The binder covers one face of Prp, a ribosomal processing cysteine protease from a Bacillota bacterium. This face is mostly helical, with a greasy strip of leucines down its middle, polar and acidic groups at one end, and a strand edge with a neighbouring loop alongside. What follows reports computer predictions throughout, structures and outcomes alike; nothing here is measured in a laboratory.

The target's sequence: MLGYRIHQRLIISATFVEKNGKFISLEVNGHAGSGPYGHDLVCAAVSGILLGGLNNLQDGDQNYKSEVKEGHVYLEALKEVSEHDYIVLETIEKQIESVASSYPKNVRLERKHK

The binder is a 66-residue minibinder, and the first parent is this design: MDKVMLIVQFAAAVVSNSKNEEEAERALEAIKSSEAHRLTPEQLRELERRFAEILEEFREELRRLQ

Structure prediction before any mutation:
């Protein structure tokens, strides 16, 4: 499949949005699919962080708006998250930050404060 | 949240790092085993279908490299 694609850079993009110190949303793109060496390793790392972290959320599906599809995860809090879930989401952010620090050419992390 | 798709994304990335078909198959089975308790029977069937697709794509990629 990769032989059919137009050659392009594959960058994992993660965006975390907070307002007044409260979690609003996260969005992660580009963490799935095949790519150059290094990209596949980083995709596995980010995908694993999301899988384990999001499975640990406890507030329930009615408290979040979510979209999950190939190479795309979006999660938005519909109300203030619990203390437990805030710590989980902060851990996800910190783990992605660690990956981005180690692989700055492959992962871009953006934090937005509203 | 689409739990199956979260697992599939992770599995696809792991398989992309596999050296050969045997390693890819072991990885997929390990992932399925670790996640199965959180899935309904319908979700598990969908996961297995998606894993078969991942493995076939991997086999095609291996053939192109030969």
């Amino acid at each position: 499949m990769l032989g059919y694609r137009i050659h392009q850079r594959l960058i994992i993009s993660a965006t975390f949005v907070e307002k007044n110190g409260k979690f609003i949303s996260l969005e992660v793109n580009g963490h799935a699919g095949s790519g150059p060496y290094g990209h596949d390793l980083v995709c596995a790392a980010v995908s694993g962080i999301l899988l384990g972290g999001l499975n640990n959320l406890q507030d329930g599906d009615q408290n979040y708006k979510s979209e999950v599809k190939e190479g795309h995860v979006y999660l938005e809090a519909l109300k203030e998250v619990s203390e437990h879930d805030y710590i989980v989401l902060e851990t996800i952010e910190k783990q992605i930050e660690s990956v981005a620090s180690s692989y700055p050419k492959n992962v871009r992390l953006e934090r937005k404060h509203k | 949240m689409d739990k199956v798709m979260l697992i599939v994304q992770f599995a696809a990335a792991v398989v992309s790092n596999s050296k050969n078909e045997e390693e890819a198959e072991r990885a997929l089975e390990a992932i399925k085993s670790s996640e199965a308790h959180r899935l309904t029977p319908e979700q598990l069937r969908e996961l297995e279908r998606r894993f078969a697709e991942i493995l076939e794509e991997f086999r095609e990629e291996l053939r192109r490299l030969q």

In the parent's model, the binder's helix 1 does most of the work. Its M5 and L6 lie against the target's V68, with M5 also touching K69 and L6 touching L54. Q9 hydrogen-bonds to H31, F10 covers S47, G48 and L51, and A13 meets A44. From helix 2, E35 rests on L51 and R38 on N55, while M1, in the leading loop, touches L54 and S66.

Would the A13E/E61D mutant bind the target less well than the parent?
Prediction: No, it binds about as well, so the parent stays.
On helix 1, A13 touches only the target's A44. E13 reaches A32 and C43 too, and hydrogen-bonds to the backbone of G33. D61, on helix 3, has no steady target contact, like E61 before it. Perhaps the new polar contact only repays the cost of taking a charge out of water.

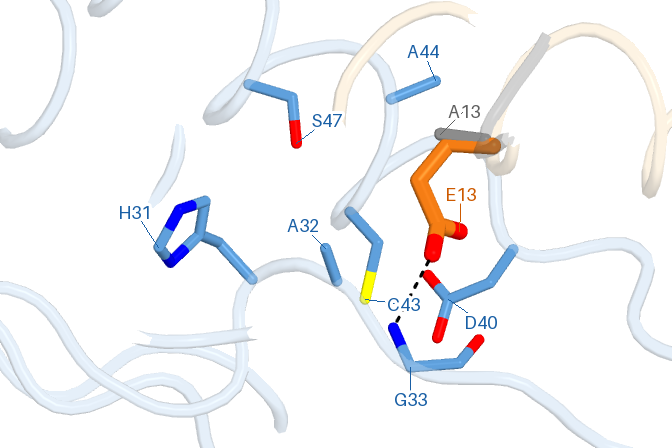
The mutation A13E beside target residues H31, A32, G33, D40, C43, A44 and S47, with the old side chain in gray, the new one in orange and the target in blue. Throughout, dashed lines are the polar contacts of just the one model drawn; a bond that most other predictions lack is treated as absent in the text.

Could you give me your best estimate of whether D2V/M5H/E35I/E61L strengthens, weakens or preserves binding to the target?
Prediction: It weakens binding, by this estimate, and the parent stays.
In the parent, M5 covers the target's V68 and K69, E35 lies on L51, D2 only grazes V68, and E61 touches nothing steadily. The mutant's model gives no reliable placement, so its new contacts can't be read. Swapping greasy M5 for the more polar H5 may hurt, but four mutations arrive together and none can be singled out.

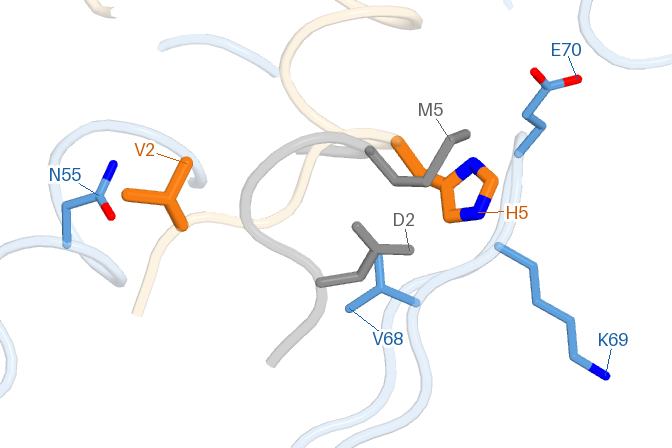
The mutations M5H and D2V beside target residues N55, V68, K69 and E70.

I would like to ask, if you don't mind, whether N17D/R64F is bad news for the binding of the binder.
Prediction: No, it is neither good nor bad, and the parent stays.
N17, late in helix 1, brushes the target's D40, L41 and A44. D17 puts a second negative charge near D40, which should be mildly unfavorable. Elsewhere, M1's backbone gains a hydrogen bond to the target's D61, while Q9 lets go of A32 and E35 of L51. F64, on helix 3, finds no steady partner, as with R64.

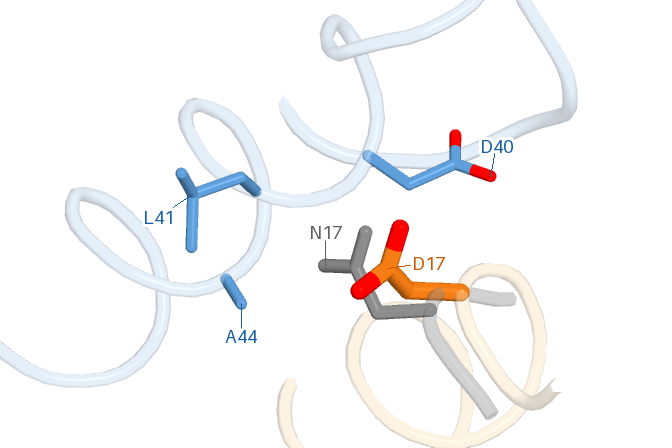
The mutation N17D beside target residues D40, L41 and A44.

Should F10H be avoided?
Prediction: No, it boosts binding, and this mutant becomes the parent.
F10 sits mid-helix 1 against the target's S47, G48 and L51. H10 keeps all three contacts and adds hydrogen bonds to S47 and to the backbone of A44 and G48. As the only mutation, it earns the credit: this spot likely favors a ring that can also hydrogen-bond.

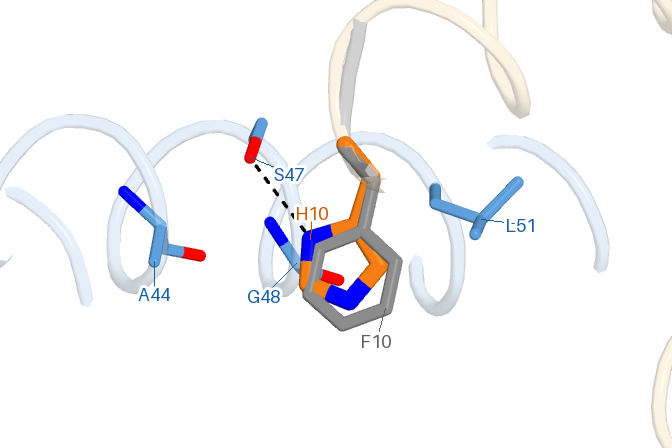
The mutation F10H beside target residues A44, S47, G48 and L51.

Is this binder a worse binder after N17L/E35Y than the parent is?
Prediction: Yes, it binds worse, and the F10H parent stays.
L17 trades N17's light touch on the target's D40 for contact with L41. On helix 2, Y35 keeps E35's contact with L51 and lies against N55, but gives up the hydrogen bond to N55. M1 gains S66. A greasy side chain near charged D40 may be a poor match, though this pair doesn't show which mutation does the harm.

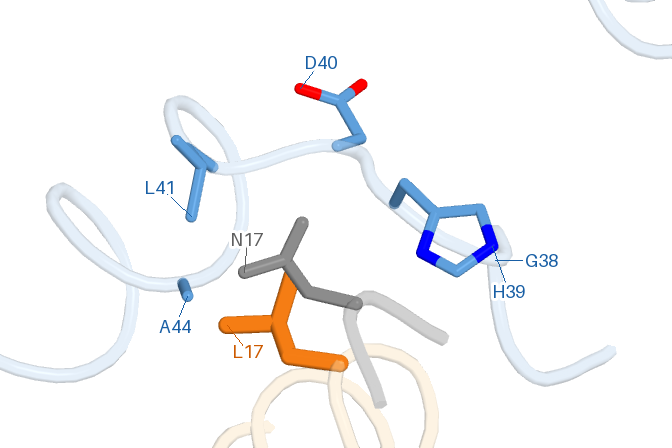
The mutation N17L beside target residues G38, H39, D40, L41 and A44.

What is the expected binding outcome of I7T/E35Y?
Prediction: Probably improved binding, and this mutant becomes the parent.
I7, on helix 1, grazes the target's L51, whereas T7 settles against it. Y35 again covers L51 and N55 without E35's hydrogen bond, and L6 gains L50. The aromatic ring of Y35 may suit this partly greasy patch, but the two mutations share the credit.

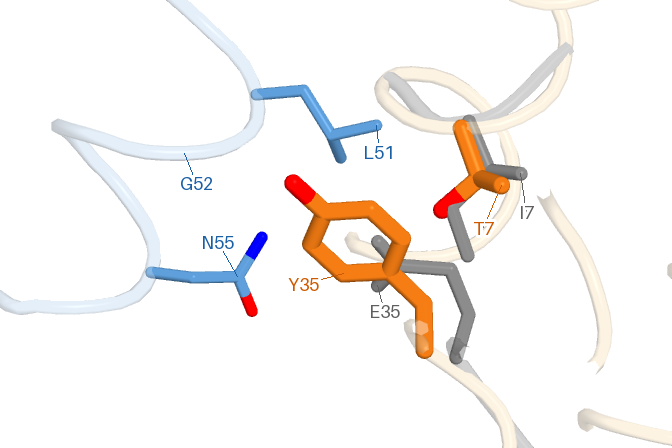
The mutations E35Y and I7T beside target residues L51, G52 and N55.

Would the M5L/T7Q mutant bind the target less well than the parent?
Prediction: Yes, far less well, and the parent stays.
L5 still touches the target's V68 and K69 but loses M5's contact with E70. Q7 stays on L51, as T7 does. Nearby, L6 loses L50 and Q9 loses H31. These losses look modest beside so large a drop, so the contacts explain it only in part, and the two mutations can't be separated.

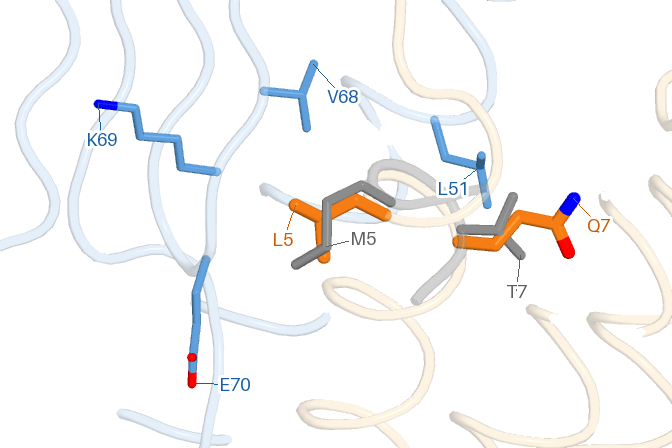
The mutations M5L and T7Q beside target residues L51, V68, K69 and E70.

Could you give me your best estimate of whether L6N/A12Q strengthens, weakens or preserves binding to the target?
Prediction: It weakens binding greatly, by this estimate, and the parent stays.
L6 is the parent's greasy anchor on helix 1, touching the target's L50, L51, L54 and V68; A12, further along, merely grazes G33. The mutant has no trustworthy pose. Polar N6 is probably ill suited to four greasy neighbours, although Q12 may contribute.

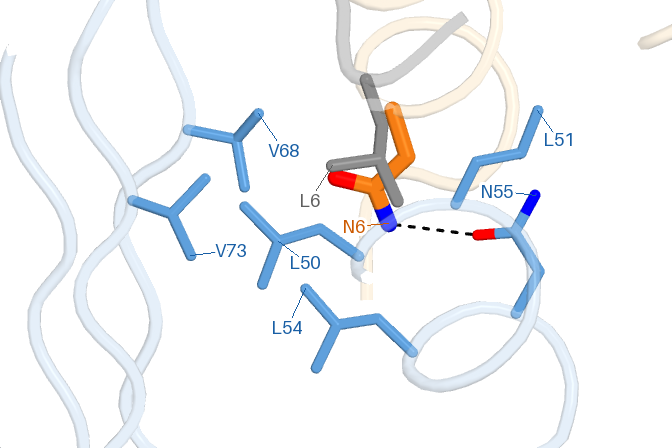
The mutation L6N beside target residues L50, L51, L54, N55, V68 and V73.

I would like to ask, if you don't mind, whether L6R/H10T/S16K/Y35W is bad news for the binding of the binder.
Prediction: Yes, it is very bad news, and the parent stays.
The parent has L6 in the target's greasy strip, H10 hydrogen-bonded around S47, S16 hydrogen-bonded to D40, and Y35 on L51 and N55. No dependable pose emerges for the mutant. A charged R6 among leucines is a likely problem, and T10 lacks the ring of H10, but the four effects are tangled.

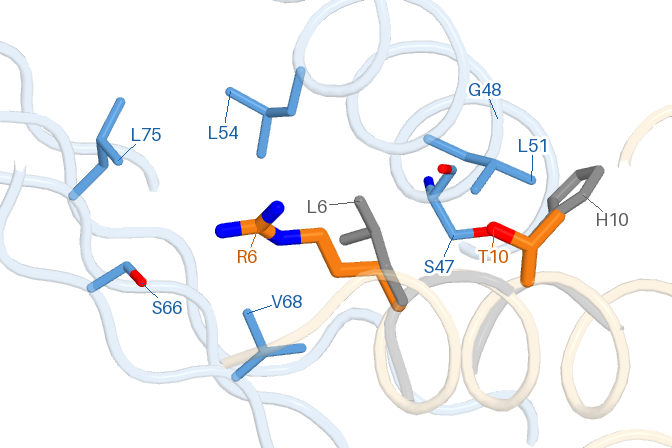
The mutations L6R and H10T, laid onto the earlier design's pose, beside target residues S47, G48, L51, L54, S66, V68 and L75.

Should N17L be avoided?
Prediction: Yes, binding drops sharply, and the parent stays.
In this parent, N17 hydrogen-bonds to the backbone of the target's D40 and L41. L17 still touches both residues but can't make those bonds, which probably matters at this polar end. L6 also loses L50 and L51, and Q9 loses H31. Here the mutation stands alone, so the drop belongs to it.

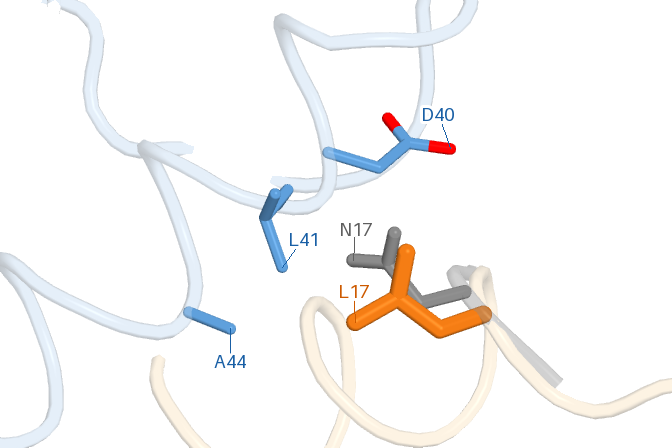
The mutation N17L beside target residues D40, L41 and A44.

Is this binder a worse binder after L6A/A13V/Y35T/E61D than the parent is?
Prediction: Yes, it binds far worse, and the parent stays.
L6 fills the space by the target's L50, L51, L54 and V68; A13 touches C43 and A44; Y35 covers L51 and N55; E61 has no steady contact. The mutant yields no pose worth reading. A6 is greasy but small, and T35 loses the aromatic ring, so lost coverage is a plausible cause, shared among the mutations.

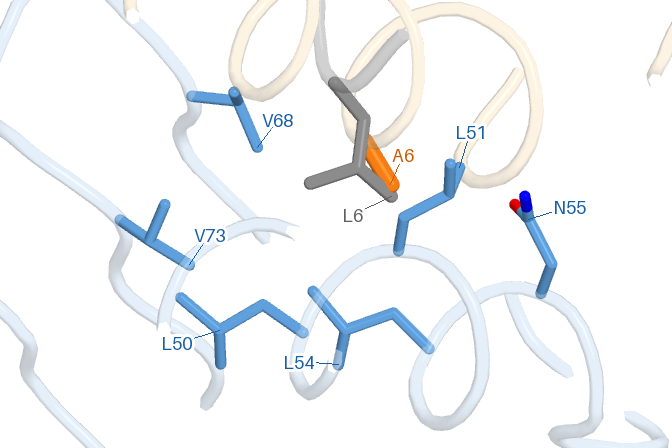
The mutation L6A beside target residues L50, L51, L54, N55, V68 and V73.

What is the expected binding outcome of A12K?
Prediction: Probably unchanged binding, so the parent stays.
A12 barely reaches the target's G33. K12 forms a salt bridge with the target's E70, a sensible pairing of opposite charges. The gain may be cancelled by the cost of pulling both charges partly out of water.

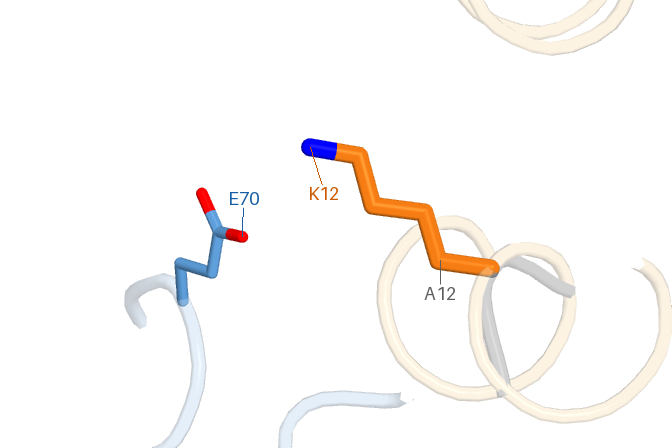
The mutation A12K beside target residue E70.

Would the E61L mutant bind the target less well than the parent?
Prediction: Yes, less well, and the parent stays.
Neither E61 nor L61, on helix 3, holds a steady contact with the target, so the interface doesn't explain the drop.

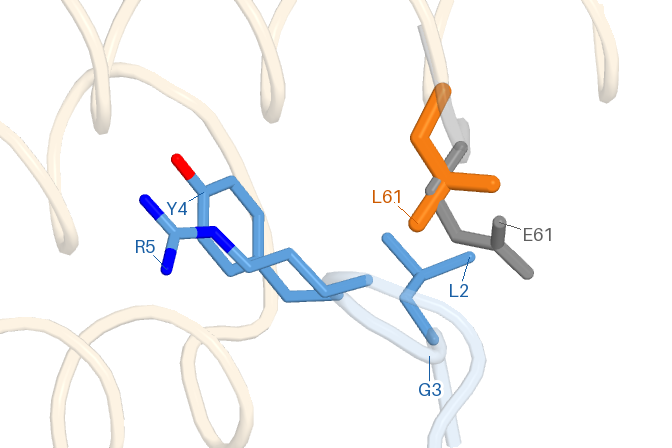
The mutation E61L beside target residues L2, G3, Y4 and R5.

Could you give me your best estimate of whether L6F strengthens, weakens or preserves binding to the target?
Prediction: It weakens binding greatly, by this estimate, and the parent stays.
F6 is as greasy as L6, yet the model finds no confident placement for it against the target's L50, L51, L54 and V68. With no other mutation present, the fault lies at this position. The larger ring is probably too bulky for the space that leucine fills.

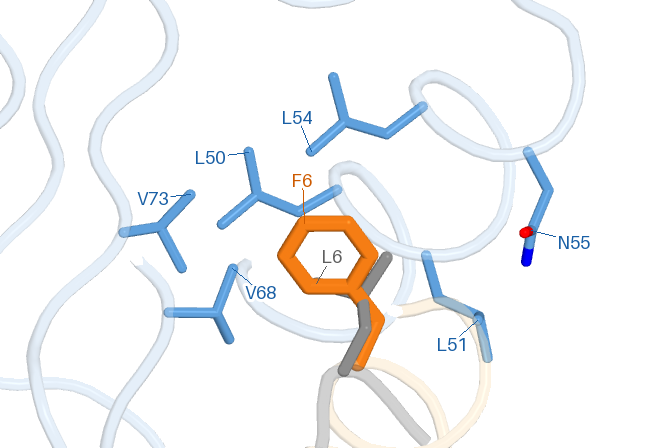
The mutation L6F beside target residues L50, L51, L54, N55, V68 and V73.

I would like to ask, if you don't mind, whether D2P/R38M is bad news for the binding of the binder.
Prediction: Yes, it is very bad news, and the parent stays.
On helix 2, R38 lies on the target's N55 and hydrogen-bonds to its backbone; D2, in the leading loop, only grazes V68. The mutant's pose is too uncertain to read. M38 can't replace that side-chain hydrogen bond, a likely loss, but P2 may also do damage.

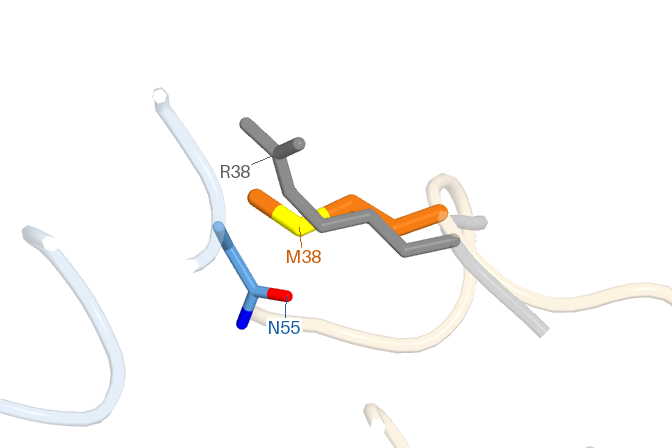
The mutation R38M beside target residue N55.

Should A12T be avoided?
Prediction: Not necessarily; it's neutral, and the parent stays.
T12 grazes the target's G33 just as A12 does. Nearby, Q9 gains a hydrogen bond to the backbone of H72 but no longer lies against H31. So small a change at the rim probably leaves little to gain or lose.

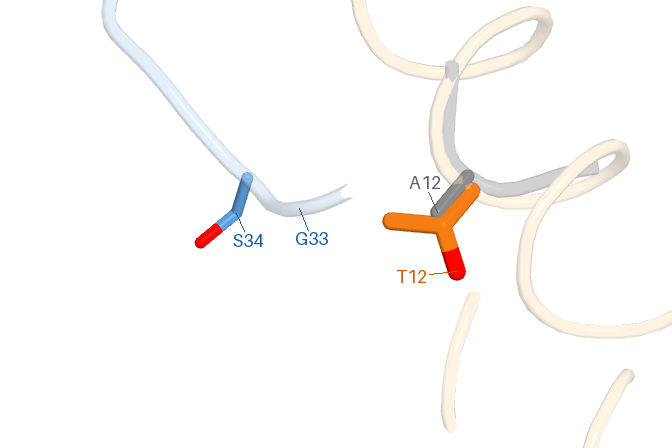
The mutation A12T beside target residues G33 and S34.

Is this binder a worse binder after M1F/Q9I/S34A/L65A than the parent is?
Prediction: No, it binds better, and this mutant becomes the parent.
F1 covers the target's L54 and N55, though M1's backbone hydrogen bond to D61 goes. I9 gives up Q9's hydrogen bonds to H31 and the backbone of K69, and lies against K69 and E70 instead. D2 gains V68, R38 gains a hydrogen bond to N56, and L6 loses L54. Positions 34 and 65 touch nothing steadily before or after. Added greasy surface may help, but the credit is shared.

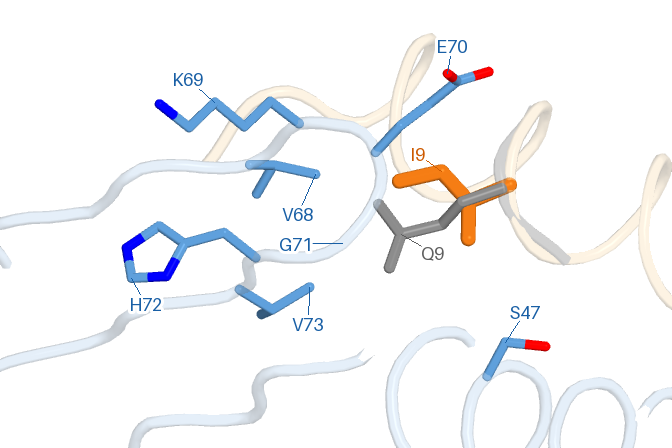
The mutation Q9I beside target residues S47, V68, K69, E70, G71, H72 and V73.

This mutant is the best design overall, predicted to bind far better than the starting one, with a confident modelled interface. It carries M1F, I7T, Q9I, F10H, S34A, E35Y and L65A: FDKVMLTVIHAAAVVSNSKNEEEAERALEAIKSAYAHRLTPEQLRELERRFAEILEEFREELRRAQ

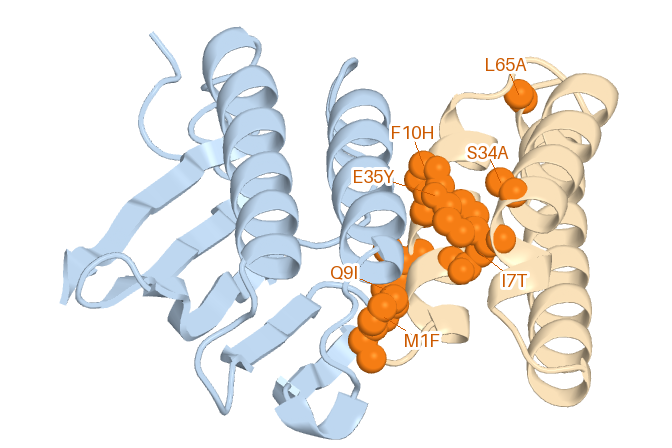
The whole final complex, with the target in pale blue, the binder in pale orange and the side chains that differ from the start as orange spheres.

So what does this target want from a binder? The predictions favor leucine at position 6, facing the target's L50, L51 and V68. Phenylalanine fails there on its own, and asparagine, arginine and alanine fail in company. At position 10 they favor histidine, which combines contact with hydrogen bonds around S47. Near D40, they favor polar S16 and N17; leucine at 17 is costly even alone, while aspartate is tolerated alongside another mutation.

Other lessons are softer. Tyrosine at 35 appears in one better and one worse mutant, and the worse one also carries N17L, so tyrosine looks acceptable on L51 and N55, perhaps helpful. Threonine at 7, phenylalanine at 1 and isoleucine at 9 all belong to improved mutants, but none is tested alone. Keeping M5 on V68 and K69, and R38 on N55, seems prudent, since mutants that change either do worse, always with other mutations present. Position 12 takes lysine or threonine without gain. Finally, avoid leucine at 61: it lowers predicted binding without touching the target, a reminder that contacts don't explain everything.